Side-chain edits in a nanobody modelled against bacterial thioredoxin

The target, a bacterial thioredoxin, had the sequence: MKLTELNDRSLPDFLQKSRTPALVAFTAAWSKPSRAMYPVLEELARQYDSVVEFALVDADSSRNSLNHYGVLSIPTYLYFRNGRVVDRFIGALTKEKLTDRLEQVLQLKK

The starting binder, a 113-residue nanobody, had the sequence: DVQLVESGGGLVQPGGSLRLSCAASESSVKLYGMAWYRQGPGEQRELVAVIISDGRTLYADSVKGRFTISRDNAKNMVYLLMSNLRPEDTAVYYCNRRARDPWGQGTQVTVSS

The predicted pose of the binder on its target:
């Protein structure tokens, strides 16, 4: 599944229009840890896109968004609910770690 | 891309049961997670249940133990079995593959004596 790509112009509108939690990953093509996470994020989107919006932001071309959200390194993952950041993770993560936090943000039970 | 059509709603007394259906137009729907949402009168749309492609299911606290989400991959169907219905469950119910996709018409569930 191809992930939505956002920039400084489109990220605010994306968050304003989102009616679900969102996971926004700040990445760059030159970053090996970022590139390693693309397949993981695509799989999560396939499984959770019904309940979570997924998007990528290219850090090199989205400096205003980096500054606004205090993103100091990549990859960085921002979890949003109701347009507000509710959690963040920095660095390459396992699918399991991303999934666990995603399900907590959804406030759902098995 | 994928067309989803909800059905099975109706008027039911408190404590009753209904099974909602979500018909998908594409056989590949089994590869994706699917969700049910609902929107009550004057309320925001809320998430009710999710089924992940590996078969795991997740529920909102308000319906846990009363509702069951399931799928039939051969028929490209997703279901929501609702039991022990309460007036608070009154809403239009929607199924969804992608949260940003246009919402269908939904199916009205009314729980009233």
């Amino acid at each position: 599944m191809k992930l939505t790509e956002l920039n400084d112009r489109s990220l605010p509108d994306f968050l304003q229009k989102s009616r679900t939690p969102a996971l926004v990953a700040f990445t760059a093509a030159w970053s090996k840890p970022s590139r390693a996470m693309y397949p993981v994020l695509e799989e999560l989107a396939r499984q959770y896109d019904s309940v979570v919006e997924f998007a990528l932001v290219d850090a090199d071309s989205s400096r205003n968004s980096l500054n606004h959200y205090g993103v100091l390194s990549i990859p960085t993952y921002l979890y949003f609910r109701n347009g507000r950041v509710v959690d963040r993770f920095i660095g390459a993560l396992t699918k399991e770690k991303l999934t666990d936090r995603l399900e907590q943000v959804l406030q759902l039970k098995k | 891309d994928v067309q989803l059509v909800e059905s099975g709603g109706g008027l039911v007394q408190p404590g009753g049961s209904l099974r909602l259906s979500c018909a998908a137009s594409e056989s590949s729907v089994k590869l994706y997670g699917m969700a049910w949402y609902r929107q009550g009168p004057g309320e925001q749309r809320e998430l009710v249940a999710v089924i992940i492609s590996d078969g795991r299911t997740l529920y909102a606290d308000s319906v846990k133990g009363r509702f069951t989400i399931s799928r039939d991959n051969a028929k490209n169907m997703v279901y929501l079995l609702m039991s022990n219905l309460r007036p608070e469950d009154t809403a239009v119910y929607y199924c969804n593959r992608r949260a940003r996709d246009p919402w269908g018409q939904g199916t009205q569930v009314t729980v009233s004596s």

The site comprised the target's helical Arg46, Gln47, Tyr48 and Glu103, the loop from Asp49 to Val51, strand residue Glu53, the region around Thr20 and the tail from Leu108 to Lys110. Numbering is sequential along each chain, not by an antibody scheme. All structures and binding outcomes here were computed, and none was measured. Each mutant was made from, and compared with, the best design so far, termed the reference.

The first mutant, p.Arg100Ile, replaced a CDR3 arginine that touched target Phe14 and formed a salt bridge with Glu53. It was predicted to reduce affinity greatly. Ile100 rested against Glu53 and made a backbone hydrogen bond to Arg19, but could not pair with the acid, a likely cause of the loss.

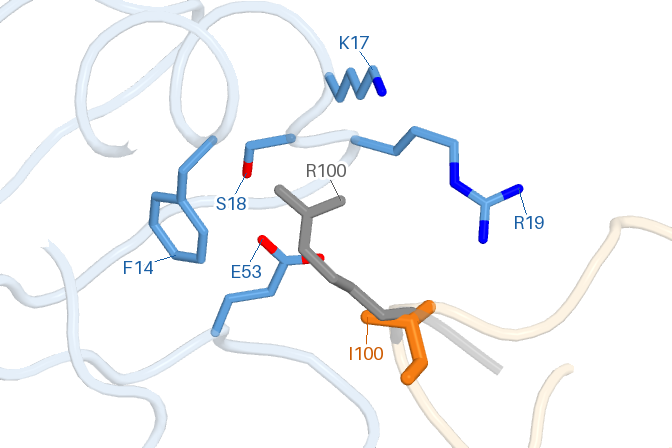
The edit p.Arg100Ile is shown near Phe14, Arg19 and Glu53, with the old side chain gray, the new orange and target residues blue. These views use one predicted model apiece and draw its polar contacts as dashes; the discussion ignores those that don't recur across predictions.

The next combined p.Leu31Arg, p.Leu58Ile and p.Ala99Ser. Binder Leu31 had grazed target Arg46, Leu58 had packed against Glu103, Leu108 and Lys110, and Ala99 had met Thr20 and the Asp49 backbone. Predicted affinity was severely compromised. No reliable pose emerged, and no single edit could be blamed.

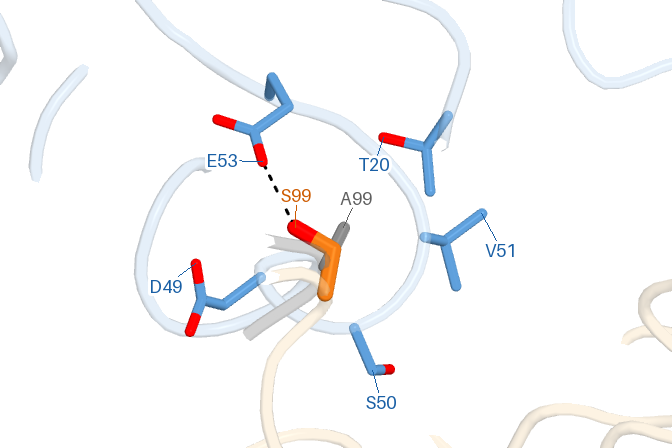
The edit p.Ala99Ser is shown near Thr20, Asp49 and Ser50.

With p.Arg100His, the arginine paired with target Glu53 was again replaced. The prediction was much weaker binding. His100 touched Lys17 and Glu53 without a salt bridge, probably because histidine is shorter and mostly uncharged.

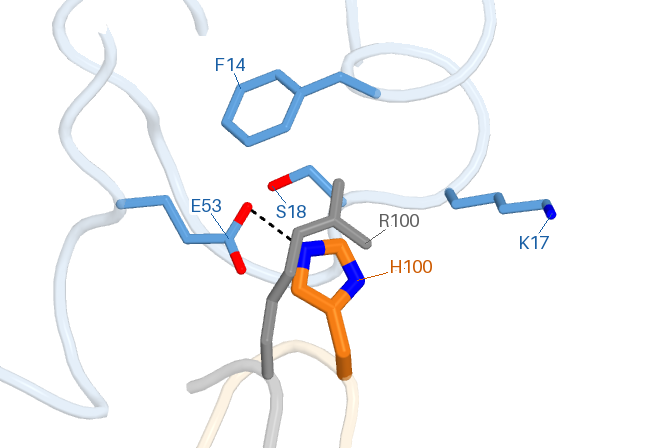
The edit p.Arg100His is shown near Phe14, Lys17 and Glu53.

In CDR1, p.Tyr32Phe removed the hydroxyl from a ring lying against target Arg46. The modelled mutant bound about as favorably as the reference. Phe32 kept no steady contact, while binder Asp101 and Trp103 reached target Arg19. The hydroxyl appeared dispensable.

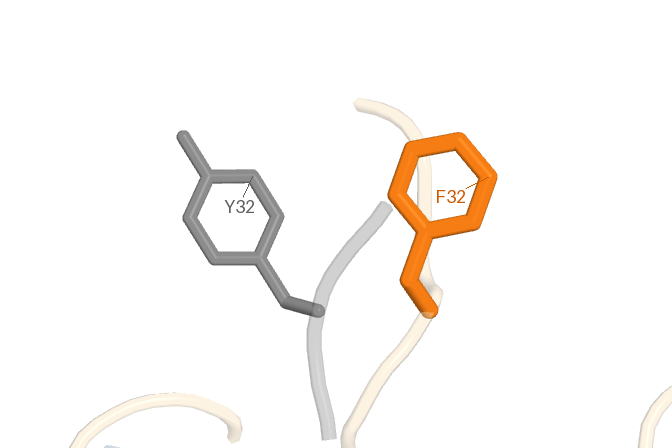
The edit p.Tyr32Phe is shown with the old binder laid onto the new pose.

The edit p.Arg98Ser removed a CDR3 salt bridge with target Asp49. It was predicted to enhance affinity and became the reference. Ser98 hydrogen-bonded to Asp49, and binder Leu31 and Ser53 gained hydrogen bonds to Gln47, although Val50 lost target Val51 and Arg100 lost its Glu53 bridge. The smaller side chain may have let the binder settle toward the helix.

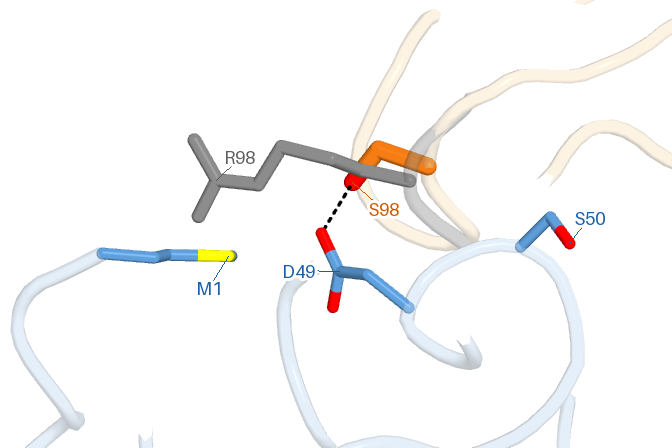
The edit p.Arg98Ser is shown near Asp49 and Ser50.

The edit p.Met34Ile altered a CDR1 residue that only brushed target Ser50. Computed affinity was compromised. Ile34 brushed it likewise, but the bond from binder Leu31 to Gln47 disappeared, suggesting that the branched side chain disturbed the loop.

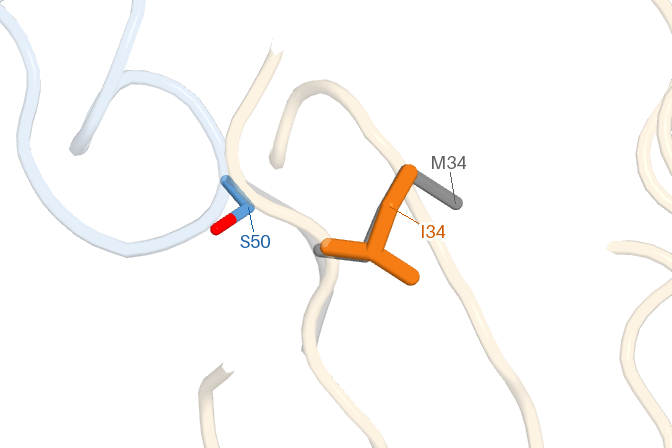
The edit p.Met34Ile is shown near Ser50.

In CDR2, p.Thr57Ala shortened a residue in marginal contact with target Lys109 and Lys110. The prediction was enhanced binding, and this mutant became the reference. Ala57 was equally peripheral, but binder Val50 regained target Val51, so the benefit was probably indirect.

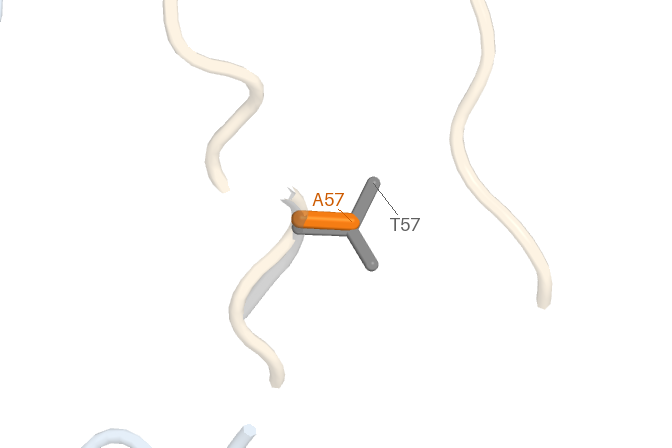
The edit p.Thr57Ala is shown with no target residue near enough to draw.

The edit p.Arg100Met replaced an arginine that now only skimmed target Met1, Arg19, Asp49 and Glu53. The mutant was predicted to bind far less favorably than the reference. It had no dependable pose. Methionine is long but neutral, so the charge may have mattered even without a steady bridge.

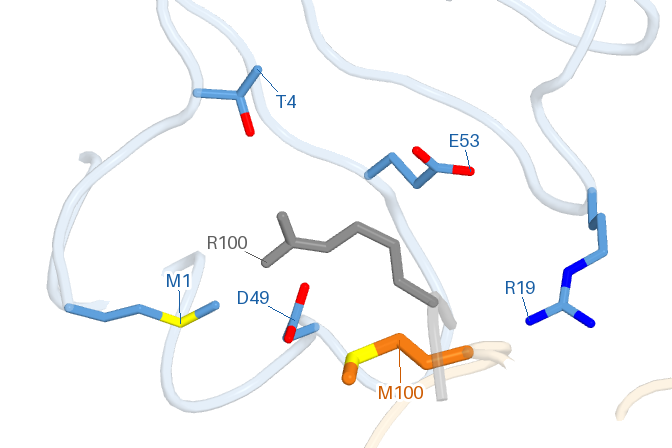
The edit p.Arg100Met is laid onto the earlier pose near Arg19, Asp49 and Glu53.

The edit p.Ala99Pro changed a residue that packed against target Thr20 and made backbone hydrogen bonds to Arg19 and Asp49. It was predicted to be affinity-neutral. Proline, which has no amide hydrogen, lost those bonds but lay against Thr20 and Ser50. Binder Arg100 recovered its Glu53 bridge while Tyr37 left Val51, so gains and losses perhaps cancelled.

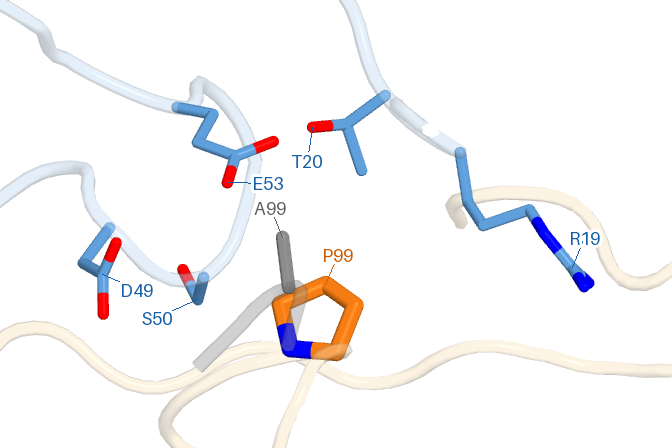
The edit p.Ala99Pro is shown near Arg19, Thr20, Asp49 and Ser50.

At the base of CDR3, p.Asn96Leu replaced a residue that scarcely reached target Ser50. Predicted affinity was conserved. Leu96 was just as remote, which probably made polarity unimportant there.

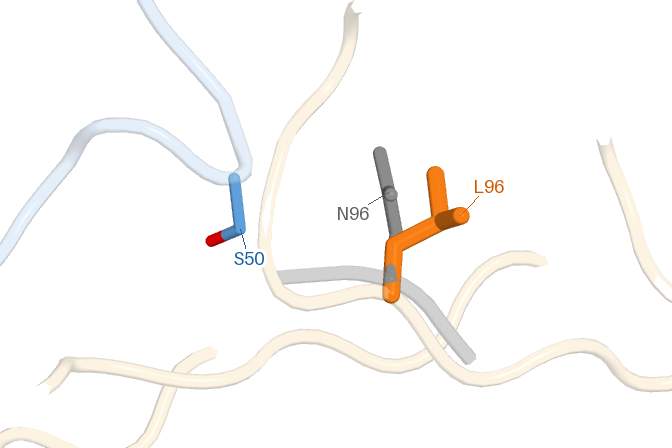
The edit p.Asn96Leu is shown near Ser50.

The edit p.Ala35Ser added a hydroxyl to a residue lightly touching target Ser50 and Val51. The prediction was essentially unchanged binding. Ser35 hydrogen-bonded to Ser50, perhaps only repaying the cost of shedding water.

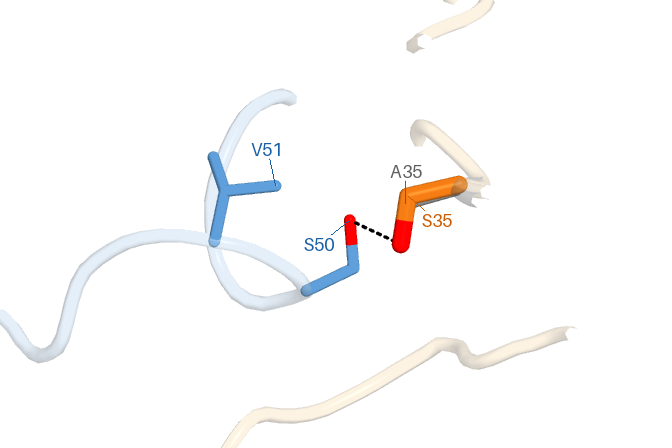
The edit p.Ala35Ser is shown near Ser50 and Val51.

Another mutant combined p.Tyr32Trp, p.Leu58Ile and p.Tyr59Lys. Binder Tyr32 had touched target Arg46, Leu58 had met Glu103, Leu108 and Lys110, and Tyr59 had paired backbones with Lys109. The modelled mutant bound far less favorably than the reference. No credible pose was found. It shared p.Leu58Ile with the earlier triple mutant, casting suspicion on that edit without isolating it.

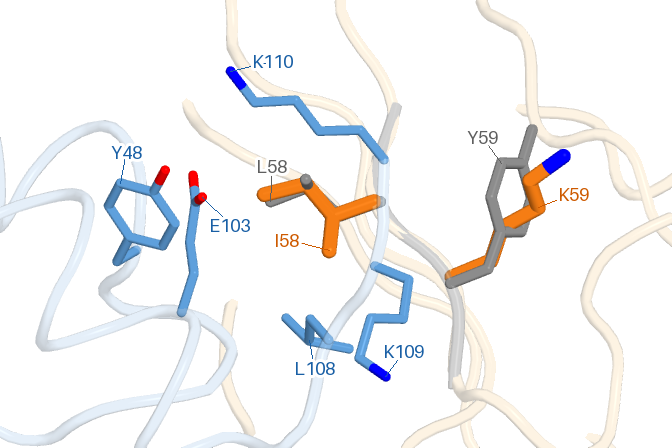
The edits p.Leu58Ile and p.Tyr59Lys are laid onto the earlier pose near Glu103, Leu108, Lys109 and Lys110.

In CDR2, p.Ser53Leu replaced a serine that hydrogen-bonded to target Gln47 through both backbone and side chain. It was predicted to reduce affinity sharply. Leu53 merely packed against Gln47, while binder Leu31 lost its bond there and Tyr37 left Val51. A nonpolar group probably suited the glutamine's amide poorly.

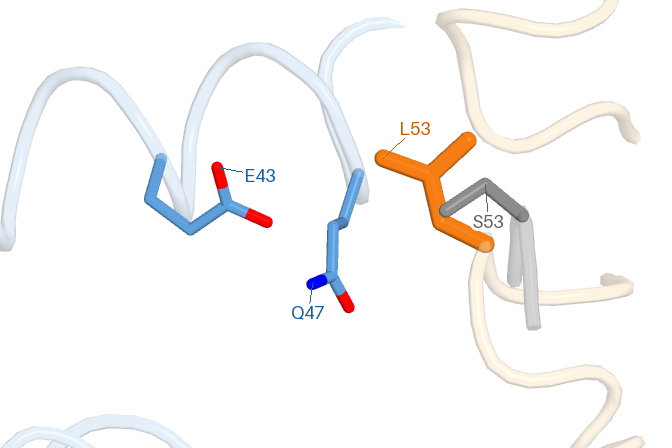
The edit p.Ser53Leu is shown near Glu43 and Gln47.

The edits p.Arg56Ser, p.Leu58Phe and p.Tyr59Val came together. Binder Arg56 had formed a salt bridge with target Glu103, close to the like-charged Lys110, while Leu58 and Tyr59 had held the tail. Computed affinity was badly compromised. The pose was unresolved; lost charge and altered packing were plausible but inseparable causes.

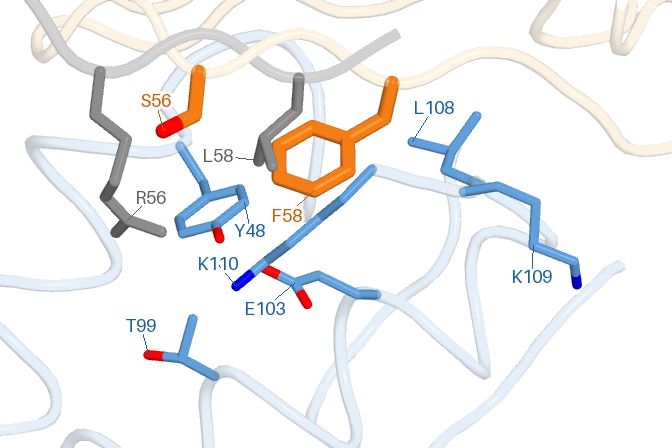
The edits p.Leu58Phe and p.Arg56Ser are shown near Tyr48, Glu103, Leu108 and Lys110.

The edit p.Tyr32Ile removed the ring beside target Arg46. The prediction was greatly reduced binding. Ile32 made no lasting contact, and binder Leu31 and Gly33 lost their bonds to Gln47 and Arg46, despite some new packing elsewhere. Since phenylalanine had been tolerated without steady contact, the ring may chiefly have supported CDR1's shape.

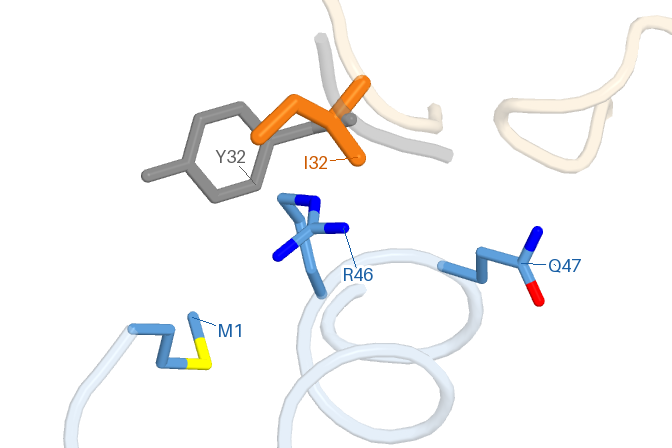
The edit p.Tyr32Ile is shown near Arg46 and Gln47.

One mutant joined p.Ile52Thr, at a residue packed against target Gln47 and Tyr48, with p.Asn96Leu near Ser50 and p.Ala99Pro beside Arg19, Thr20 and Asp49. It was predicted to bind more favorably and became the reference. Thr52 kept the same partners, Leu96 stayed peripheral, and Pro99 met Thr20 and Ser50. Binder Arg100 bridged to Glu53 and Leu58 gained Lys109, while Tyr37 left Val51. The edits at 96 and 99 had been predicted neutral singly, but Thr52 was never tested alone, so either it or the combination may have been responsible.

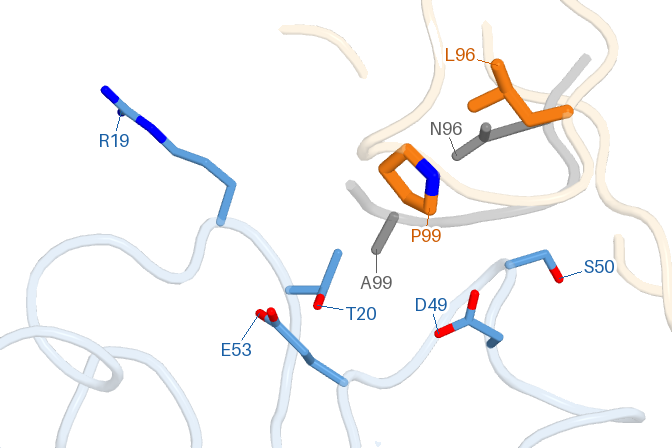
The edits p.Ala99Pro and p.Asn96Leu are shown near Thr20, Asp49 and Ser50.

The edit p.Arg100Gly removed a side chain now forming salt bridges with target Asp49 and Glu53. It was predicted to lower affinity greatly. Gly100 held no stable contact, again suggesting that these acids favored a positive partner.

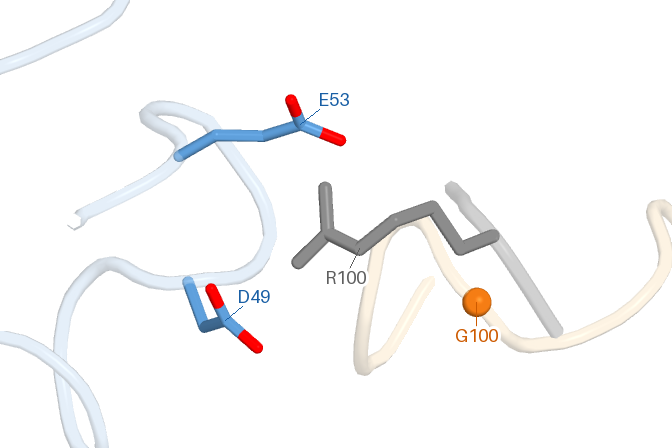
The edit p.Arg100Gly is shown near Asp49 and Glu53.

The edit p.Ser53His enlarged the serine hydrogen-bonded to target Gln47. Predicted affinity was conserved, and the reference stood. His53 kept the backbone bond and packed against Gln47; binder Gly33 and Arg100 gained bonds to Gln47 and Thr20, while Leu58 left Lys109. Polarity, more than size, seemed to separate histidine from leucine.

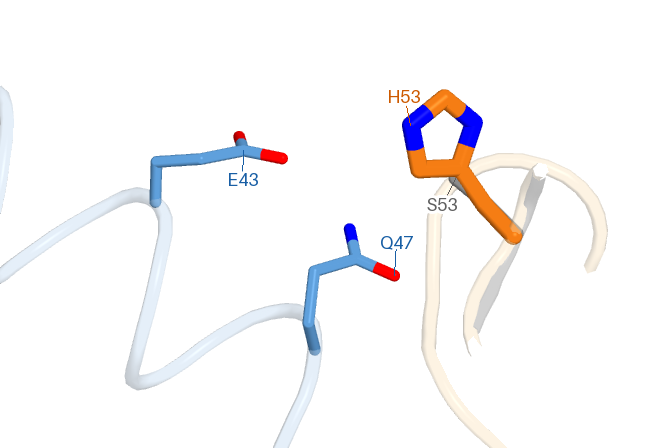
The edit p.Ser53His is shown near Glu43 and Gln47.

The best design carried p.Ile52Thr, p.Thr57Ala, p.Asn96Leu, p.Arg98Ser and p.Ala99Pro. It was predicted to bind far better than the starting binder, with a confidently modelled interface, and had the sequence: DVQLVESGGGLVQPGGSLRLSCAASESSVKLYGMAWYRQGPGEQRELVAVITSDGRALYADSVKGRFTISRDNAKNMVYLLMSNLRPEDTAVYYCLRSPRDPWGQGTQVTVSS

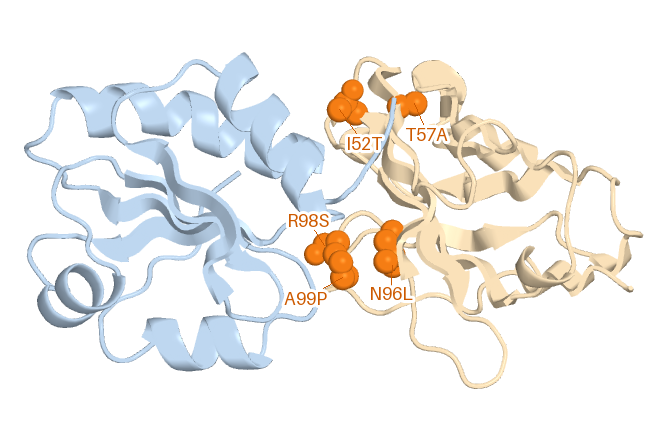
The final complex is shown with the target pale blue, the binder pale orange and the changed side chains as orange spheres.

Against this target, the predictions favored arginine at binder position 100, facing Asp49 and Glu53; isoleucine, histidine, methionine and glycine all fared far worse. At 98 they preferred a small hydrogen-bonding serine to arginine, despite the neighboring acid. Along the helix bearing Arg46 and Gln47, they favored tyrosine or phenylalanine at binder position 32, methionine at 34 and a polar residue at 53, arguing against isoleucine at the first two and leucine at the third. Alanine was preferred at 57, and Thr52, Leu96 and Pro99 were favored as a set.

Binder Arg56, Leu58 and Tyr59 engaged target Glu103 and the tail, while Leu47 and Val50 covered target Val51 and Tyr37 and Arg97 bonded to the Ser50 backbone. Every mutant that replaced Leu58 lost its pose, though always alongside other edits, so the predictions favored leaving that stretch's contacting residues intact.